# A nanobody against a DUF6538 domain-containing protein from Azospirillum

The target was a DUF6538 domain-containing protein from Azospirillum, of which the sequence may cover a single domain. The binder was a nanobody, a single antibody domain that meets its target mainly through three loops, CDR1, CDR2 and CDR3.

Target sequence: MSSYLKRKGDRMVFRRRIPQSLIARFGRSKLAISLGDLGPRAARAKARALAAQSDELFSMVSRNLHLSPPK

Starting nanobody sequence: QVQLQESGGGLVQAGGSLRLSCAAAGRTSGILIMGWFRQAPGKEREFVGTMGWNLGLAYYADSVKGRFIISRDNAKNTVYLQMNSLKPEDTAVYYCAADYANPRSGYVYTYWGQGTQVTVSS

Predicted starting complex, target first:
Amino acid sequence: MSSYLKRKGDRMVFRRRIPQSLIARFGRSKLAISLGDLGPRAARAKARALAAQSDELFSMVSRNLHLSPPK
Amino acid sequence: QVQLQESGGGLVQAGGSLRLSCAAAGRTSGILIMGWFRQAPGKEREFVGTMGWNLGLAYYADSVKGRFIISRDNAKNTVYLQMNSLKPEDTAVYYCAADYANPRSGYVYTYWGQGTQVTVSS
Repeated sequence: MSSYLKRKGDRMVFRRRIPQSLIARFGRSKLAISLGDLGPRAARAKARALAAQSDELFSMVSRNLHLSPPK
Repeated sequence: QVQLQESGGGLVQAGGSLRLSCAAAGRTSGILIMGWFRQAPGKEREFVGTMGWNLGLAYYADSVKGRFIISRDNAKNTVYLQMNSLKPEDTAVYYCAADYANPRSGYVYTYWGQGTQVTVSS
């Protein structure tokens, strides 16, 4: 999961581009979330969780979840 | 696996504000997305907004954008819906819902709370 985990100075950051088709809907082009001073293993684990959360959010928005609400 | 409970509903005058809470219990570490929905009498349940559990990134329905804000307390398993500039048409039962970690999930918002009534008087 190294593609979203970046070093910025002495700390790790989760960085991910928002898909082009969704930039207008979210009002931003990228995510950047500081992971603080976590160790390498903990930073990778948190980055995996954030990647999964952003994947799901992008999928729901792109599928227009308001057109097919759950019962 | 996850239990959700809304609170904070009530009666408020138009133009007023109200903050709803959604408390999550159980296996919360697997929550990916929290969302808010609402259902007015005689209408279908409609999407209000959604937010990634730890992301802080939110997406809102056009009807509430700029008036409602979803937030989360990092120290708590609680998501909030701050509702400002309320209108009579915001009157509804408000539900929180969660989408749980499932890599092959075909389901959106698997877990639901019981709802909290919001009534906006003119």

Residues are numbered sequentially along each sequence, not by an antibody numbering scheme.

## The site and the starting interface

The structures were computed, and each reported effect rests on a structure prediction model's score for the interface; nothing was measured.

The target's site was built largely from helices, with a strand and loops at its edges. Much of it was greasy: F26, L31, L57 and M60 offered hydrophobic surface. Polar and charged residues broke this up, notably Q53, the negative E56 and the positive R25 and R28.

In the starting model, the binder's CDR1 residues L32 and I33 lay over the target's Q53, E56, L57 and M60. In CDR2, N54 hydrogen-bonded to Q53, L55 covered Q53, S54 and L57, L57 sat among I18, F26, R28, L31 and the target's own L57, and Y59 rested on R25 and F26. V108 in CDR3 touched M60, while framework residues F47 and W112 met H66 and P70.

## I33W and Y59K

This mutant changed a CDR1 isoleucine to tryptophan and a CDR2 tyrosine to lysine. The pair was computed to be strongly unfavorable, and the template stayed as it was. I33 had covered the target's L57 and M60, and Y59 had rested on R25 and F26; for the mutant, no arrangement was predicted with confidence, so its contacts could not be read. Lysine probably suited position 59 poorly, since it removed an aromatic ring and placed a positive charge near the target's positive R25. The share of I33W in the result is unknown.

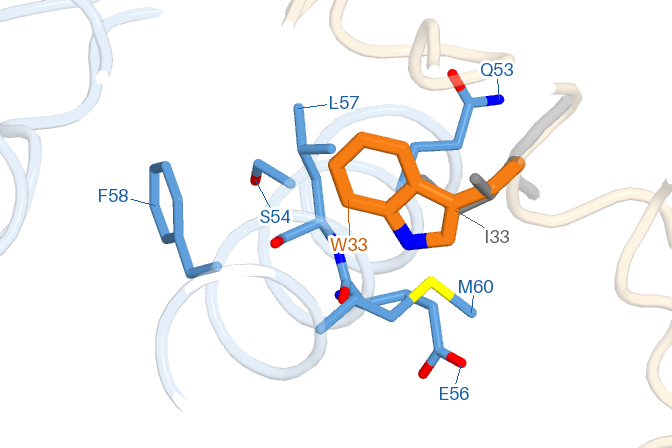
Close-up of I33W, laid onto the earlier design's pose, with the old side chain gray, the new one orange and the target's Q53, S54, E56, L57, F58 and M60 blue. These views use one predicted model apiece and draw its polar contacts as dashes; a bond that most other predictions lack is treated as absent in the text.

## L55Y and Y59V

Both substitutions fell in CDR2, tyrosine replacing L55 and valine replacing Y59. Together they were predicted to be very harmful, so neither was kept. In the template, L55 covered the target's Q53, S54 and L57, and Y59 lay on R25 and F26. The mutant had no reliable predicted pose to show what replaced these contacts. Valine is smaller than tyrosine and has no ring, which may have left R25 and F26 poorly covered.

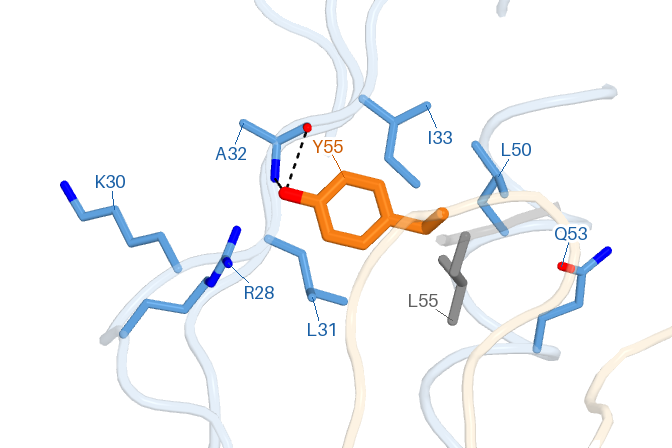
Close-up of L55Y, with the target's R28, K30, L31, A32, I33, L50 and Q53.

## N54G and V108I

Here a CDR2 asparagine became glycine and a CDR3 valine became isoleucine. The predicted effect was neutral, and the template was retained. N54 had hydrogen-bonded to the target's Q53; G54 only grazed I33, L50 and Q53. Meanwhile I108 kept the contact with M60 and added L65, and the backbone of the binder's N102 gained a hydrogen bond to E56. These gains may have offset the lost asparagine contact, though the two substitutions were not separated.

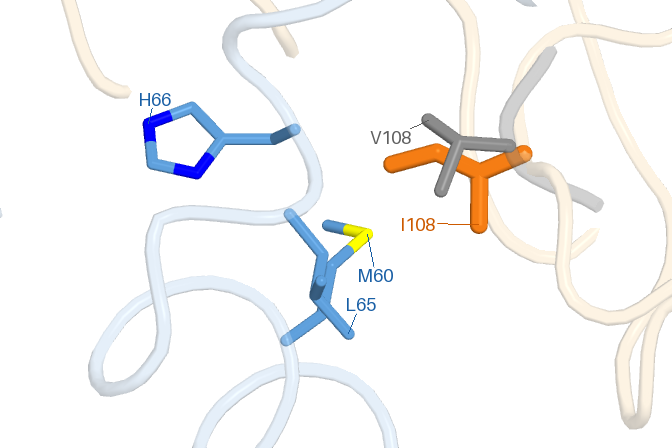
Close-up of V108I, with the old binder laid onto the new pose and the target's M60, L65 and H66 drawn.

## I31A and L55F

Alanine replaced I31 in CDR1, and phenylalanine replaced L55 in CDR2. Computed binding went down sharply, and the template did not change. I31 had made no steady contact with the target, whereas L55 covered Q53, S54 and L57. The model gave no trustworthy placement for the new side chains. The larger phenylalanine may have been hard to fit at position 55, but the companion substitution leaves that open.

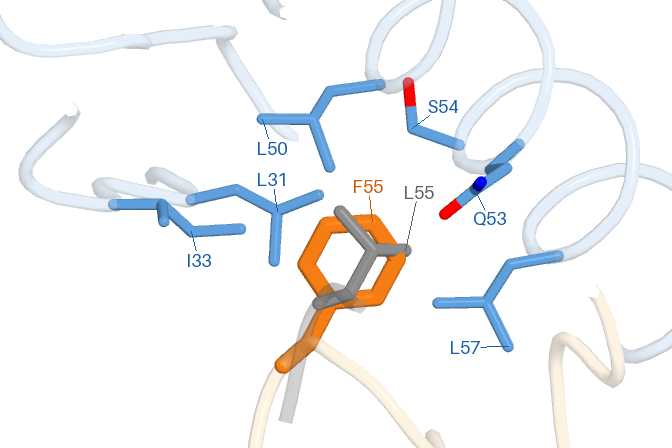
Close-up of L55F, with the target's L31, I33, L50, Q53, S54 and L57.

## N54H and Y59P

Two CDR2 residues changed in this mutant: N54 to histidine and Y59 to proline. The combination was expected to hurt badly and was not carried forward. The template's N54 bonded to and touched the target's Q53, while Y59 lay on R25 and F26. What the mutant did instead is unclear, as its pose was not predicted with confidence. Proline has no aromatic ring to cover R25 and F26, a likely weakness shared with lysine and valine at this position.

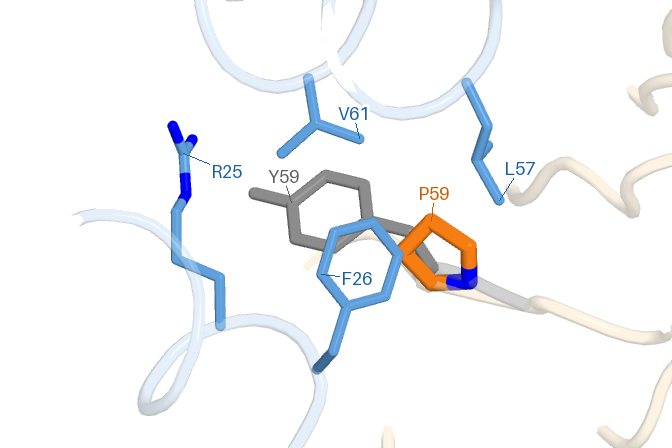
Close-up of Y59P, laid onto the earlier design's pose, with the target's R25, F26, L57 and V61.

## N54L and Y107P

Leucine took the place of N54 in CDR2, and proline the place of Y107 in CDR3. This mutant was computed to be far less favorable than the template, which was therefore kept. N54 had hydrogen-bonded to the target's Q53, and Y107 had no steady target contact; neither new residue could be placed reliably. Leucine's side chain cannot form that hydrogen bond, but neither can glycine's, and N54G was predicted to be harmless in its own pairing. The contacts therefore do not explain the size of this drop.

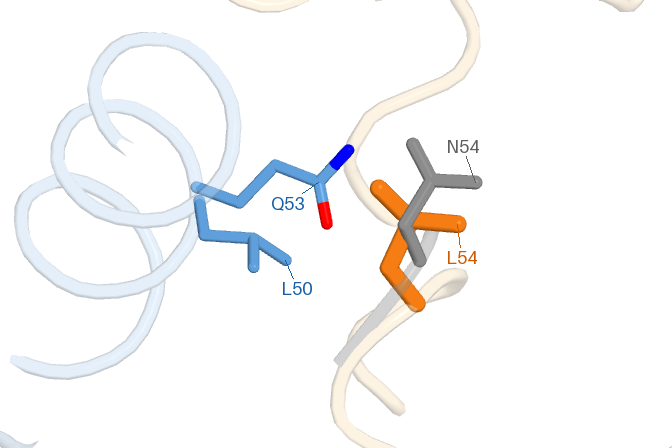
Close-up of N54L, with the target's L50 and Q53.

## L32V and L57W

This mutant shortened a CDR1 leucine to valine and enlarged a CDR2 leucine to tryptophan. The predicted effect was strongly negative, and both original leucines remained in the template. L32 had lain against the target's Q53 and E56, and the binder's L57 had sat among I18, F26, R28, L31 and the target's L57. No dependable pose showed whether any of this survived. Tryptophan was probably too large for a place that leucine already filled, though L32V may have contributed.

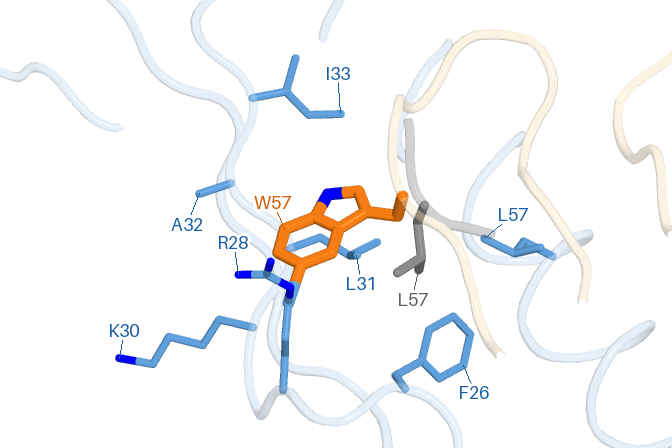
Close-up of L57W, with the target's F26, R28, K30, L31, A32, I33 and L57.

## G52Y and V108L

Tyrosine replaced G52 in CDR2, and leucine replaced V108 in CDR3. The pair was predicted to be very harmful, leaving the template unaltered. G52 had just brushed the target's L57, and V108 had rested on M60, but the mutant's own contacts could not be assigned with confidence. Tyrosine put a large side chain where glycine has none, which may have crowded the interface. The effect of V108L alone cannot be judged.

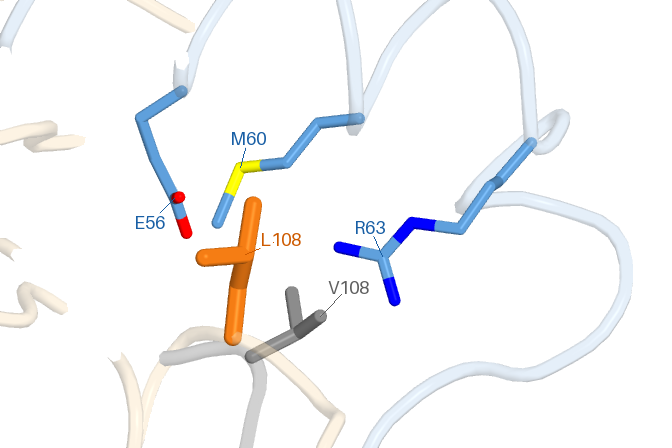
Close-up of V108L, laid onto the earlier design's pose, with the target's E56, M60 and R63.

## L55M and L57A

Both substitutions altered CDR2 leucines, one to methionine and the other to alanine. Computed binding dropped steeply, so the template kept both leucines. L55 had covered the target's Q53, S54 and L57, while the binder's L57 reached I18, F26, R28, L31 and the target's L57. Neither replacement had a confidently predicted position. Alanine was likely too small to fill the greasy space occupied by L57, just as tryptophan was perhaps too big.

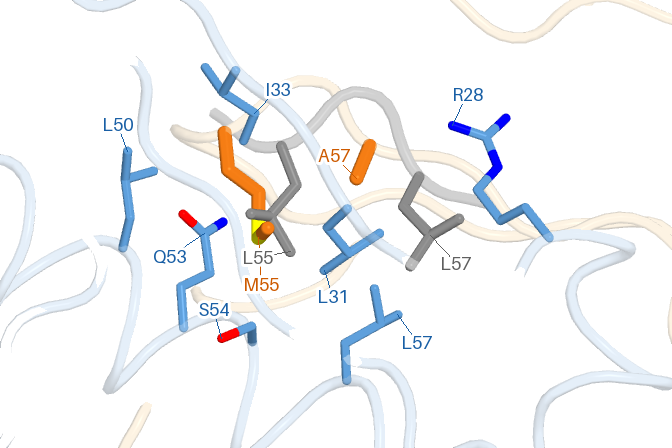
Close-up of L55M and L57A, with the target's R28, L31, I33, L50, Q53, S54 and L57.

## I33L and A101E

In this mutant a CDR1 isoleucine became leucine and a CDR3 alanine became glutamate. The combination was computed to be favorable by a plain margin, and both substitutions were carried into the template. I33 had touched the target's L57 and M60; L33 kept these and also lay against E56. Position 101 had no steady target contact before or after. Leucine has the same size and greasy character as isoleucine, so the gain may reflect a slightly better fit, but the contribution of A101E was never isolated. The binder's L57 lost its contact with R28.

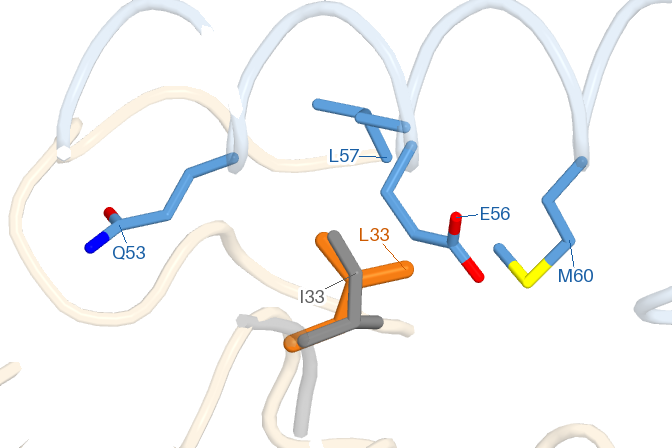
Close-up of I33L, with the target's Q53, E56, L57 and M60.

## L57F and A58S

Neighboring CDR2 residues changed here, L57 to phenylalanine and A58 to serine. The pair was expected to hurt substantially, and the template was not updated. The binder's L57 had sat against the target's F26, L31 and L57; F57 kept L31, regained R28 and lost the other two. Position 58 grazed F26 either way, and framework residue F47 gained M60. Phenylalanine is bulkier than leucine, and this probably disturbed the greasy contacts around position 57.

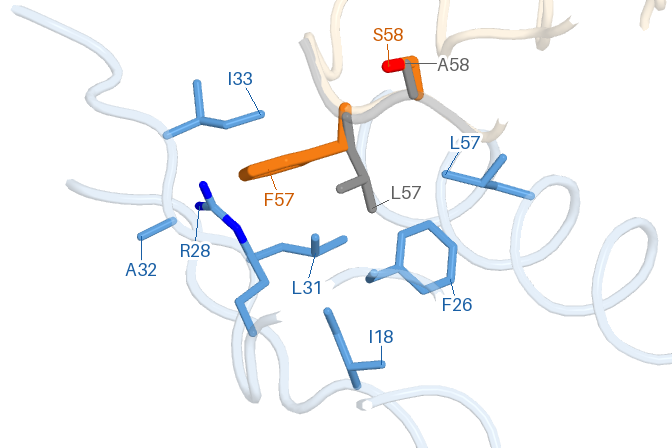
Close-up of L57F and A58S, with the target's I18, F26, R28, L31, A32, I33 and L57.

## L55F and V108I

Phenylalanine was placed at position 55 in CDR2 and isoleucine at position 108 in CDR3. Computed binding fell heavily, and the template stayed in place. The contacts at position 55 actually grew: L55 had covered the target's L50, Q53 and S54, and F55 added L31, I33 and L57. Elsewhere, I108 left M60 for R63, F47 lost H66, and the backbone of the binder's W53 lost its hydrogen bond to Q53. The larger ring may thus have gained surface at the cost of its surroundings.

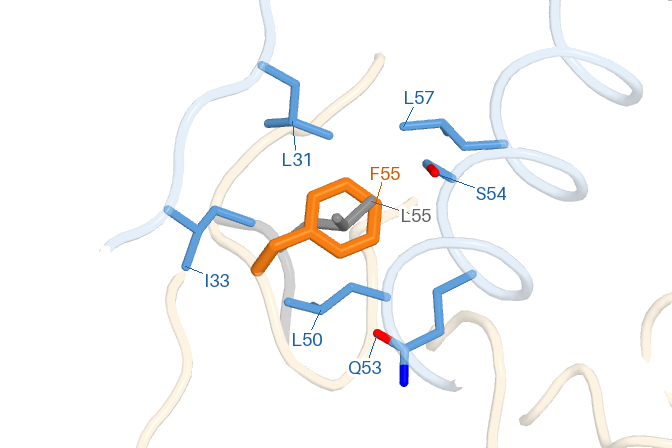
Close-up of L55F, with the target's L31, I33, L50, Q53, S54 and L57.

## G52S and D99V

Serine replaced G52 in CDR2, and valine replaced D99 in CDR3. The mutant was computed to be strongly unfavorable, and neither substitution was kept. G52 had only skimmed the target's Q53. D99 lay against E56, a residue of like charge, so its removal might have seemed helpful. No pose was predicted firmly enough to show what followed, and the known contacts do not account for the loss.

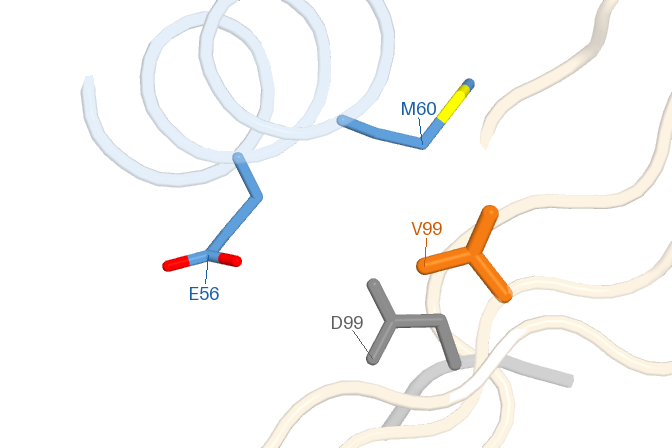
Close-up of D99V, with the target's E56 and M60.

## P103S and V108P

Both substitutions lay in CDR3, serine replacing P103 and proline replacing V108. Together they were predicted to be clearly helpful, and both entered the template. P108 exchanged valine's contact with the target's M60 for one with L65, while position 103 had no steady contact in either design. The larger change was nearby: the side chain of Y107 now hydrogen-bonded to the backbone of H66 and lay against H66 and S68. These polar and aromatic contacts probably contributed, and they outlasted the loss of contact between L33 and M60. Which substitution brought them about was not resolved.

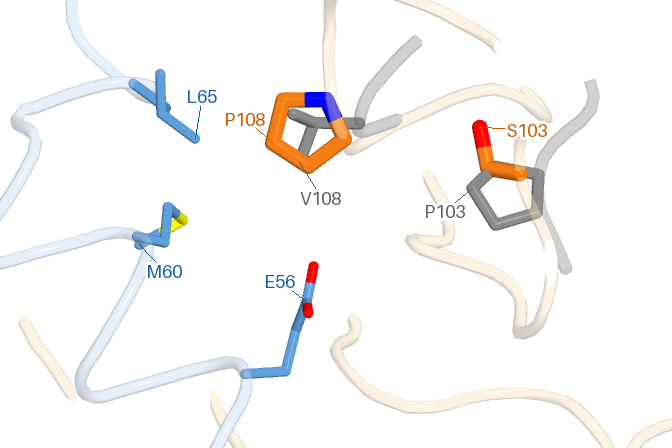
Close-up of V108P and P103S, with the target's E56, M60 and L65.

## I31Y and W53N

Tyrosine replaced I31 in CDR1, and asparagine replaced W53 in CDR2. The predicted effect was strongly negative, so the template was preserved. At the substituted positions little changed: residue 31 still skimmed the target's Q53, and the backbone of residue 53 still hydrogen-bonded to it. However, N54 no longer touched Q53, and Y107 lost both its hydrogen bond to the backbone of H66 and its contact with that residue. Losing these polar contacts may explain part of the drop.

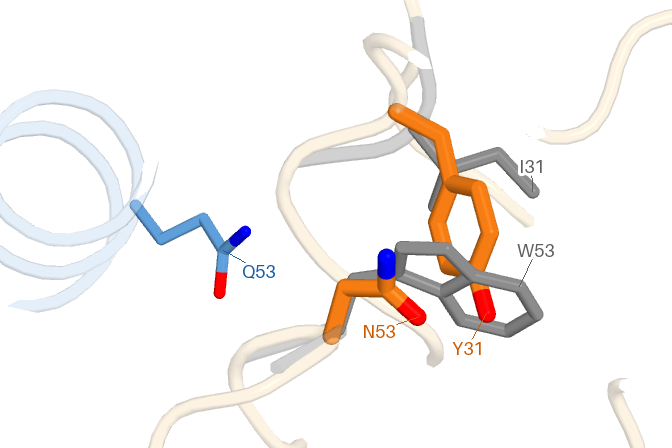
Close-up of W53N and I31Y, with the target's Q53.

## Y107V and Y109E

Two CDR3 tyrosines were replaced, Y107 by valine and Y109 by glutamate. This mutant was predicted to be very harmful and was set aside. Y107 had bonded to the backbone of the target's H66 and covered H66, S68, P69 and P70, while Y109 had rested on M60. Both new residues merely skimmed R63. The whole pose shifted: L33 regained M60, but F37 lost P69, F47 lost H66 and the binder's L57 lost L31. Valine offers neither a ring nor a hydroxyl group, which plausibly explains the lost contacts at position 107.

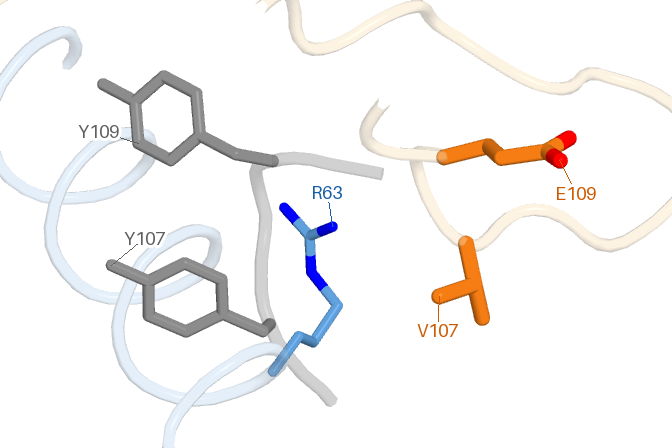
Close-up of Y107V and Y109E, with the old binder laid onto the new pose and the target's R63 drawn.

## L32F and Y109R

Phenylalanine replaced L32 in CDR1, and arginine replaced Y109 in CDR3. The two were computed to be highly unfavorable together, and the template remained the same. L32 had touched the target's A52, Q53 and E56, and Y109 had lain on M60; the replacements had no confidently modelled contacts. A charged side chain probably suited greasy M60 less well than tyrosine did, an inference that fits glutamate at this position too.

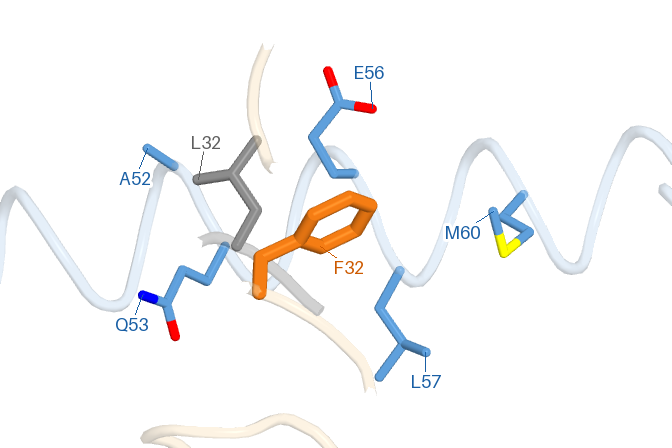
Close-up of L32F, with the target's A52, Q53, E56, L57 and M60.

## L55F and Y59M

This CDR2 mutant combined phenylalanine at position 55 with methionine at position 59. It was expected to hurt severely, and neither substitution was adopted. L55 had covered the target's L50, Q53 and S54, but F55 moved to E56, L57 and M60. Y59 had spanned R25, F26, V61 and H66; M59 kept only F26 among these and met I18, L31 and F58 instead. As the pose shifted, F37 lost P69, and the hydrogen bonds from W53's backbone to Q53 and from Y107 to the backbone of H66 disappeared. Methionine is greasy but not aromatic, so it probably could not replace Y59 fully.

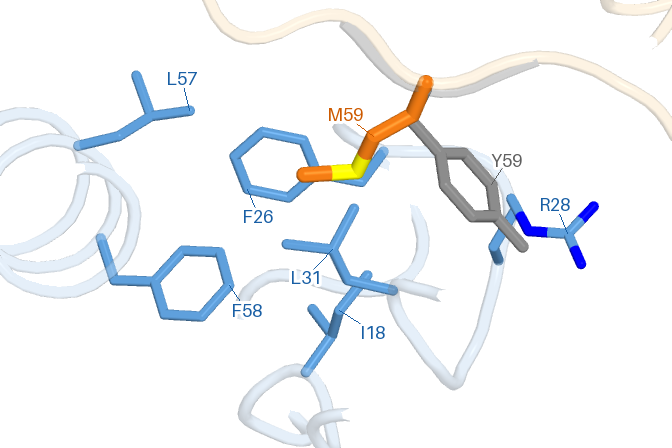
Close-up of Y59M, with the old binder laid onto the new pose and the target's I18, F26, R28, L31, L57 and F58 drawn.

## The resulting design

The best design was the template carrying I33L, A101E, P103S and V108P. Its computed interface was confident, and it was predicted to be far more favorable than the starting nanobody.

Final nanobody sequence: QVQLQESGGGLVQAGGSLRLSCAAAGRTSGILLMGWFRQAPGKEREFVGTMGWNLGLAYYADSVKGRFIISRDNAKNTVYLQMNSLKPEDTAVYYCAADYENSRSGYPYTYWGQGTQVTVSS

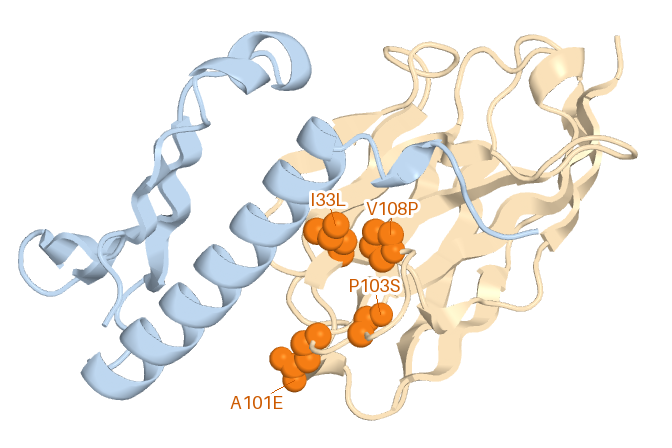
The whole final complex, with the target pale blue, the binder pale orange and the side chains that differ from the start shown as orange spheres.

## What this target wants from a binder

The predictions favored a greasy core in CDR1 and CDR2. Leucine at position 57 suited the pocket around the target's F26, L31 and L57; alanine, phenylalanine and tryptophan all appeared in unfavorable mutants. Leucine was also the best residue found at positions 32 and 55. Phenylalanine at 55 fared badly beside several different partners, even when it touched more of the target. At position 33, leucine was favored alongside A101E, while tryptophan appeared in a poor pairing.

Around this core, the predictions favored keeping tyrosine at 59, against R25, F26, V61 and H66, because no non-aromatic replacement did well. Tyrosine at 107 could reach H66 and the loop from S68 to P70, and tyrosine at 109 covered M60, where either charge came with a large predicted loss. Position 108 favored proline in the final setting, although the share of P103S is unknown.

Some lessons remain tentative. N54 bonded to Q53, yet glycine there was predicted to be harmless in one pairing. G52 was best left without a side chain, and D99 was best left alone despite its like charge near E56, but these two were changed together in one mutant. Above all, the predictions advise against adding bulk or charge to greasy contacts that are already filled, and against judging a substitution only by the contacts it gains.